A nanobody against a carrier domain-containing protein

The starting design is a nanobody (VHH) of 114 residues that lies against a largely helical, acidic face of its target, a carrier domain-containing protein. All structures and binding effects described here are computed, and none is measured.

Target sequence: MRDRIKDIVFQALKELNAELEINIFDELSENTAIYENLESINLLDLIVEIEDLLQKEFGKYIQIADENSMNVEQTIFKTIASTIDGILEKVS

Starting nanobody: QVQLVESGGGLVQVGGSLRLSCVVSGSVTDLPYVGWYRQAPGKRREMVADIRHSGKLNYAGSVKGRFTISRDNAKKTSYLQMNNVKPEDTGVYYCRLLTFGSYWGQGTQVTVSS

Modelled complex:
Amino acid sequence: MRDRIKDIVFQALKELNAELEINIFDELSENTAIYENLESINLLDLIVEIEDLLQKEFGKYIQIADENSMNVEQTIFKTIASTIDGILEKVS
Amino acid sequence: QVQLVESGGGLVQVGGSLRLSCVVSGSVTDLPYVGWYRQAPGKRREMVADIRHSGKLNYAGSVKGRFTISRDNAKKTSYLQMNNVKPEDTGVYYCRLLTFGSYWGQGTQVTVSS
């Protein structure tokens, strides 16, 4: 389960890199920072891309965005690892 | 604070057309993301179409070429134009705004009949 979510998060970040024509996420590890490297509007696009990929992978819509997503102290999107673990909690 | 109201649903014959509207009200300056989702009886909610902040338009494969999403930021309104509707398009259609949080409308029923 966690490995499937990791692959989705990596794919979403690579697609965001290409869409925005940036290279922030060229080399990915679970320690890679997400929130501090993105404008809030671009984080919204990442979240929706992840939700889209989750629906394709698991056959159901799983909402990832919540009231904490844009809160620097509470967001799951601080790093790739925290994002994976936060999503894993929502799908379990 | 933020409210979304869908309209335009109803009964439509196979091959017909409907236009759904979603008016956003409250403390909102623009629509950075707008989406339309649907849920048929006995099925899970699915994405139909969205407009990303980047301007990218995305459509579910089942509606591509038949549905068109658009928005009017001045009116705080998003639209889903549904053409050549099929029985499988029957369901409750929800609009979504993603900004500080994820906001949903109450849904509008679309029923496709022969």

Numbering is sequential along each chain and follows no antibody scheme. The binder's P32, Y33, H53 and L98 cover a hydrophobic strip formed by the target's I41, L44 and V48. Acids flank that strip, and the binder's R52 pairs with target E49 while its R96 pairs with target E51. Framework residues Y37 and W104 meet the target loop at Y61. Each variant is built on and compared with the template, meaning the best design so far.

The K56→R form of the binder is predicted to grip the target about as tightly as the start. This CDR2 lysine only grazes target E19, whereas arginine forms a salt bridge with target E49. Both are flexible cations near acids, which may make them interchangeable. The template keeps lysine.

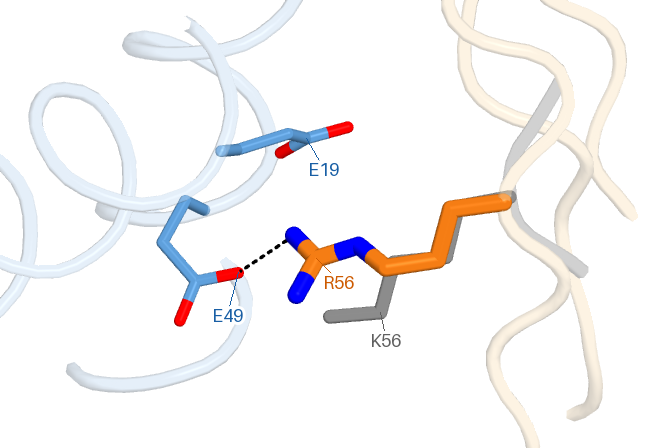
K56→R with target E19 and E49, showing the old side chain in gray, the new one in orange and target residues in blue. Throughout, dashed lines are the polar contacts of just the one model drawn; the description keeps to bonds found in a majority of the models.

For G101→A, the computed outcome is essentially no change. Neither residue holds a lasting contact with the target from this CDR3 position, so the added methyl group apparently has nothing to engage. Glycine stays.

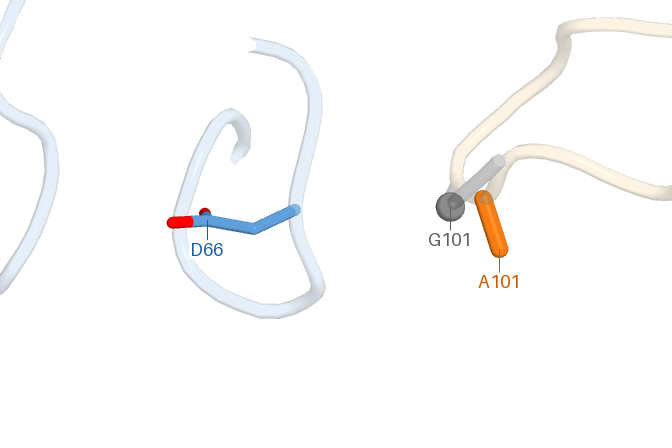
G101→A with target D66.

F100→Y seems to leave predicted affinity intact. The CDR3 phenylalanine rests on target M70, while tyrosine only brushes M70 and E67. Loosening that contact costs little, suggesting that it carries little weight. The replacement is not kept.

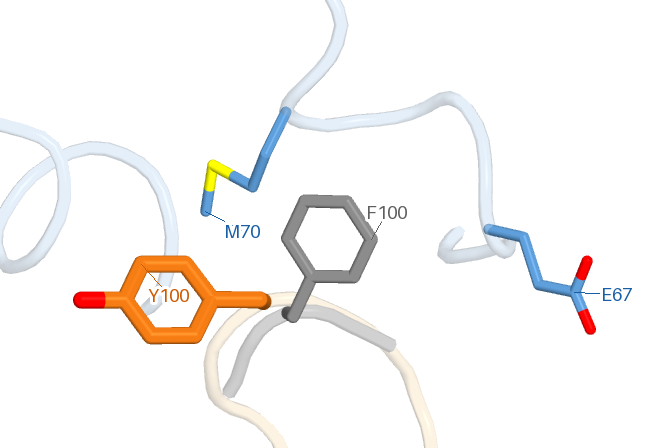
F100→Y with target E67 and M70.

The D50→H form is modelled to grip more tightly. The CDR2 aspartate hardly reaches target V48, but histidine lies against it and hydrogen-bonds to target D52. Binder N58 also gains a hydrogen bond to D52, although binder R52 leaves V48 and binder H53 loses a backbone hydrogen bond to target D45. The likely benefit is that a negative charge facing an acidic helix gives way to a ring able both to cover valine and to donate a hydrogen bond. H50 enters the template.

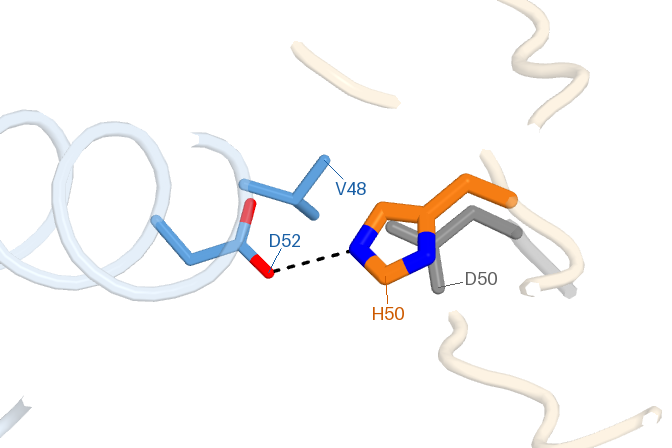
D50→H with target V48 and D52.

The expected outcome of K56→Y is a loss of engagement. In this template the lysine makes a salt bridge with target E19, which tyrosine merely skims. Since arginine was tolerated earlier, positive charge appears useful here, and lysine remains.

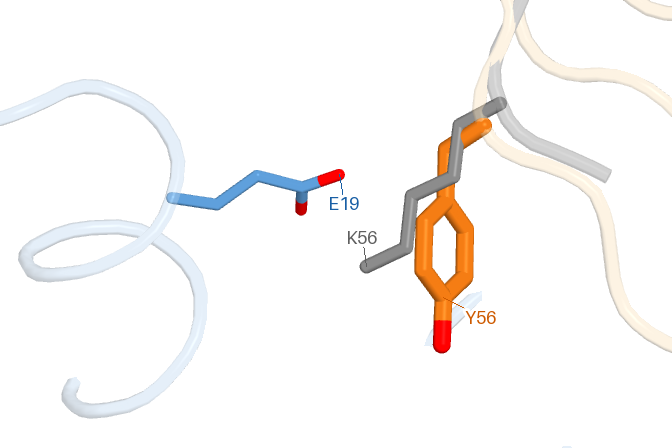
K56→Y with target E19.

Together, Y33→Q, N58→T and F100→H seem to diminish predicted affinity. In CDR1, glutamine keeps the tyrosine's contact with target V48, reaches L44 and hydrogen-bonds to D45, while the new histidine settles on target M70. Threonine, however, touches target D52 without the asparagine's hydrogen bond, and binder H50 loses its bond to that acid too. Leaving D52 without these partners may be the cost, but the three replacements cannot be separated. None is kept.

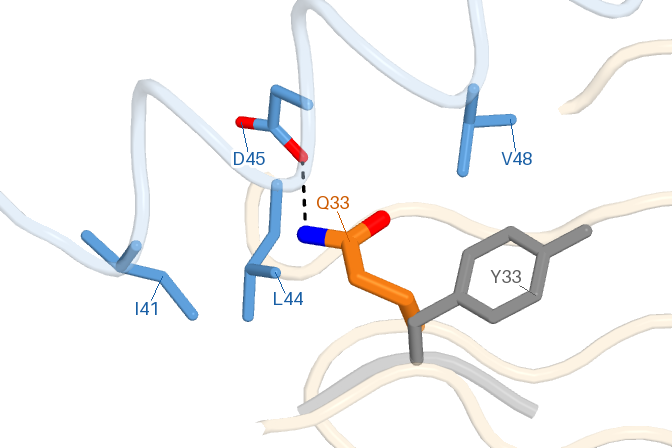
Y33→Q with target I41, L44, D45 and V48.

The form carrying R52→T, N58→Y and T99→I is predicted to grip far less tightly. It has no reliable modelled placement on the target, so only the old contacts can be read. Binder R52 bridged target E19 and E49, N58 hydrogen-bonded to target D52, and T99 was peripheral. Removing the arginine's charge is a plausible cause, though unproven, and the template stands.

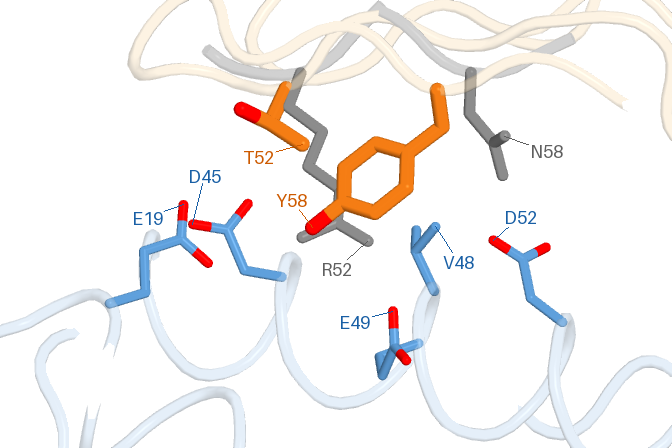
R52→T and N58→Y with target E19, D45, V48, E49 and D52.

For H50→D, H53→R and S102→N together, the computed outcome is a loss. Arginine preserves the contact with target I41 and adds a hydrogen bond to N42 and a salt bridge to D45, and asparagine bonds to target Q63. But the restored aspartate gives up target V48 and D52, and the links from binder K56 to target E19 and binder N58 to target D52 disappear. This agrees with the earlier preference for H50, so the arginine itself may be harmless. The variant is set aside.

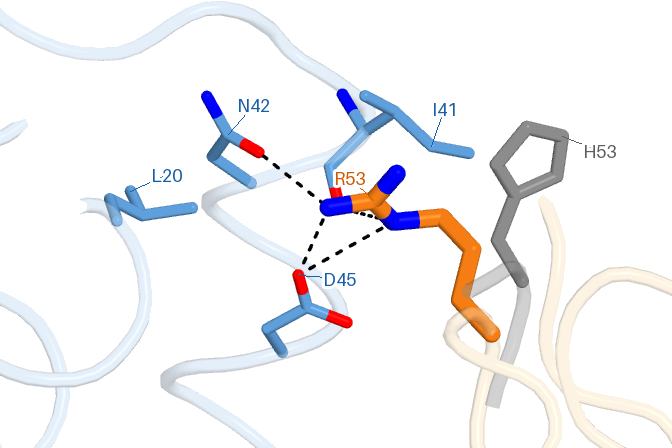
H53→R with target L20, I41, N42 and D45.

R52→Q, H53→Y and L98→A in combination seem to lower modelled affinity. Glutamine lies against target D45 and V48 but cannot replace the salt bridges to E19 and E49. Tyrosine meets target I41 as histidine did, while alanine withdraws from the leucine's seat on target L44 and I47. Lost charge pairing and lost hydrophobic cover could each contribute, and a new backbone bond from binder F100 to target E67 does not rescue the variant. The template is unchanged.

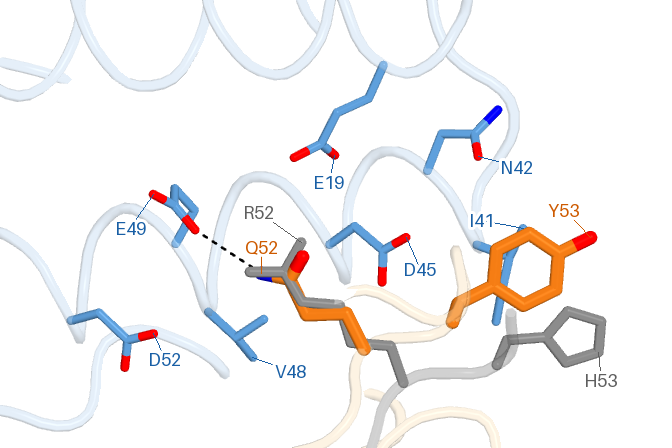
R52→Q and H53→Y with target E19, I41, N42, D45, V48, E49 and D52.

The F100→S form is expected to hold the target about as tightly as the template. Here the phenylalanine only brushes target E67 and M70, and the much smaller serine sits against M70. The aromatic ring appears dispensable, but serine offers no advantage and is not adopted.

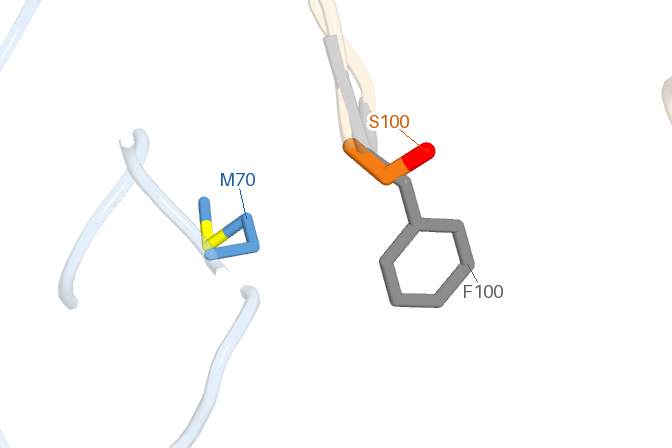
F100→S with target M70.

The predicted outcome of F100→N is likewise no real change. Asparagine makes glancing contact with target D66, E67 and M70, much as the ring did with the last two. This looks like a permissive edge of the interface, and phenylalanine stays.

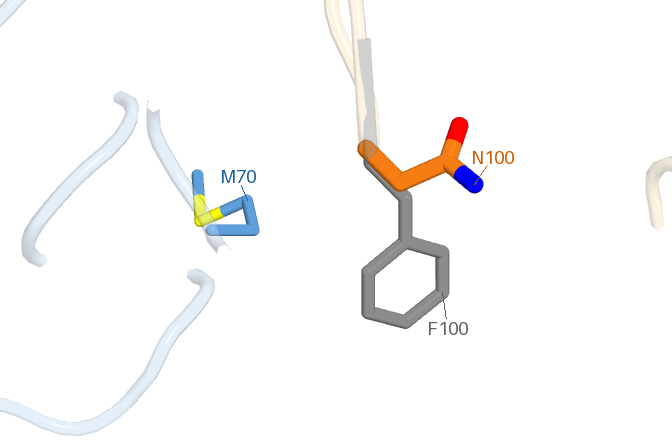
F100→N with target M70.

Y33→I seems to enhance computed affinity. Tyrosine leans on target V48, whereas isoleucine contacts both L44 and V48. A compact, branched hydrocarbon probably fits this nonpolar stretch of helix better than a long ring with a polar tip. I33 joins H50 in the template.

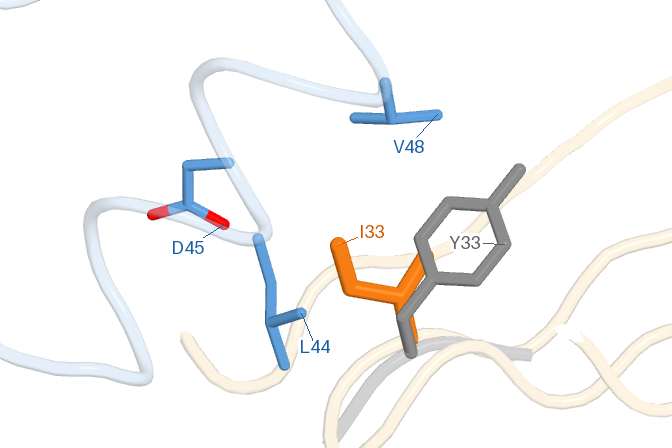
Y33→I with target L44, D45 and V48.

The form with S54→K, L98→M and F100→E is predicted to grip more tightly. Serine had no stable partner in the template, and lysine now reaches target L20. Methionine keeps the leucine's contacts with target L44 and I47 and extends to V48, while glutamate largely lets go of target M70. Around them, binder I33 shifts from V48 toward target I41 and D45, binder R45 meets target Y61, and binder K56 loses its salt bridge to target E19. Fuller hydrophobic cover and another cation near the acids are plausible gains, but no replacement can be credited alone. All three enter the template.

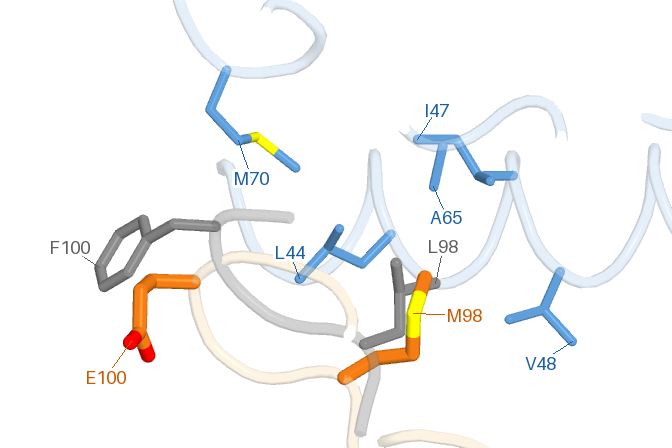
L98→M and F100→E with target L44, I47, V48, A65 and M70.

For H53→L, K56→Y and T99→I, the modelled outcome is a large loss. Locally little changes: leucine retains the contact with target I41 and the backbone bond to D45, tyrosine lies on target E19 as lysine did, and position 99 stays marginal. Elsewhere, binder R45 loses its backbone bond to target Y61, binder R52 its close fit against target E19, and binder K54 its contact with target L20. K56→Y was already unfavorable alone, but the contacts do not clearly explain the size of this drop. The variant is dropped.

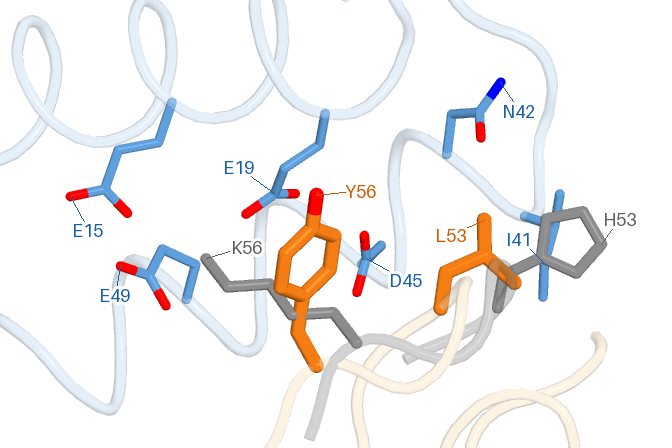
H53→L and K56→Y with target E15, E19, I41, N42, D45 and E49.

I33→N, H50→G and K54→Y together seem to diminish predicted affinity sharply. Asparagine hydrogen-bonds to target D45 and touches V48 but abandons I41 and L44. Glycine has no side chain to replace the histidine's hold on target V48 and D52. Tyrosine spreads across target L16, E19, L20 and D45, and the salt bridges rearrange, with binder R52 losing target E19 and gaining D52. The new contacts apparently cannot make up for stripping the center of the interface, and the template stays.

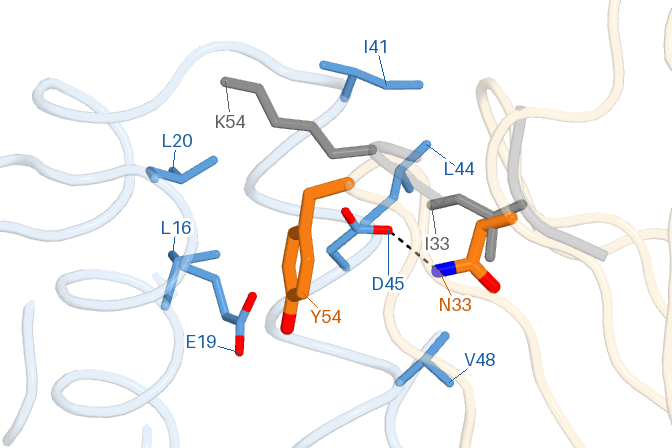
K54→Y and I33→N with target L16, E19, L20, I41, L44, D45 and V48.

The form with I33→Y, M98→L and S102→N is computed to grip far less tightly. Tyrosine hydrogen-bonds to target D45 and touches L44 and V48 but gives up I41, and leucine retains only L44 of the methionine's partners. Asparagine again bonds to target Q63, while binder R52 fits less closely against target E19 and D45. Extra hydrogen bonds seem a poor exchange for hydrophobic fit, although the replacements share the blame in unknown proportion. None is carried forward.

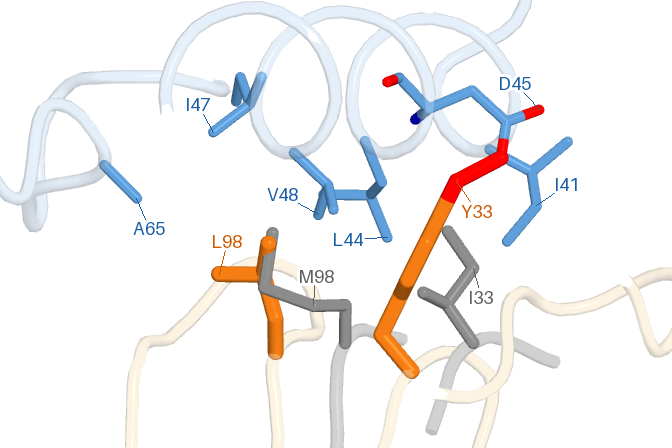
I33→Y and M98→L with target I41, L44, D45, I47, V48 and A65.

The expected outcome of S102→W is weaker engagement. The CDR3 serine just grazes target Q63 and A65, whereas tryptophan lies across A65, D66, E67 and S69. The larger footprint does not itself explain a loss; perhaps the bulky ring shields acidic groups from water without offering them a partner. Serine remains.

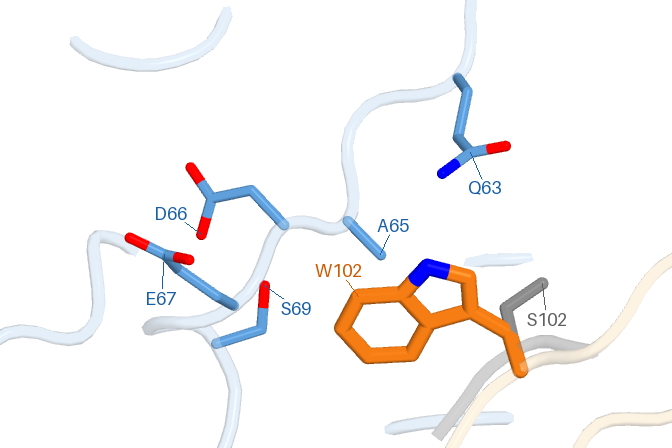
S102→W with target Q63, A65, D66, E67 and S69.

The best design overall carries Y33→I, D50→H, S54→K, L98→M and F100→E. It is predicted to bind far better than the start, and its interface is modelled with confidence.

Final nanobody: QVQLVESGGGLVQVGGSLRLSCVVSGSVTDLPIVGWYRQAPGKRREMVAHIRHKGKLNYAGSVKGRFTISRDNAKKTSYLQMNNVKPEDTGVYYCRLMTEGSYWGQGTQVTVSS

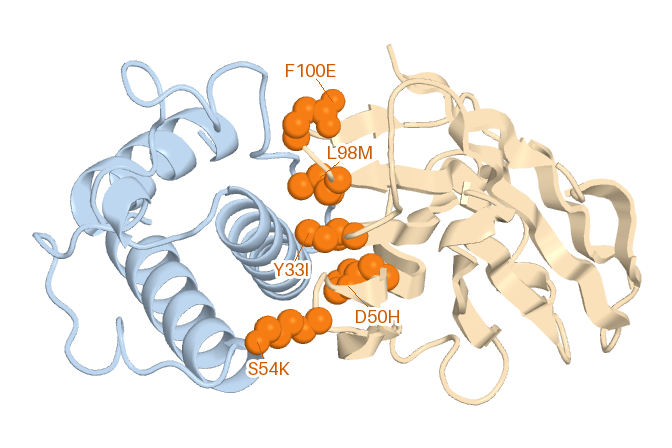
The whole final complex, with the target in pale blue, the binder in pale orange and side chains that differ from the start as orange spheres.

The predictions favor a binder that covers the target's I41, L44, I47 and V48 with well-fitted aliphatic side chains: isoleucine at binder position 33 and, on less direct evidence, methionine at 98. They favor histidine at binder position 50, where it spans target V48 and D52. Around this core they favor positive charge, with binder R52 bridging target E19, D45 and E49 and a cation at binder position 56, although R52 was only ever replaced alongside other residues. Binder K54 belongs to the best design but was not tested alone. The link from binder R96 to target E51 and the framework contacts with target Q55, Y61 and Q63 are present in both the starting and final designs, and those binder residues were never varied.

Binder position 100 tolerates varied side chains, and 101 accepts alanine. The predictions argue against aspartate at 50, tyrosine at 33 or 56, and tryptophan at 102, and more tentatively against removing the charge at 52, shrinking 50 or 98, or putting a polar amide at 33. Added contacts at the rim do not reliably help, and the modelled preference is for a snug hydrophobic center with suitable partners for the surrounding acids.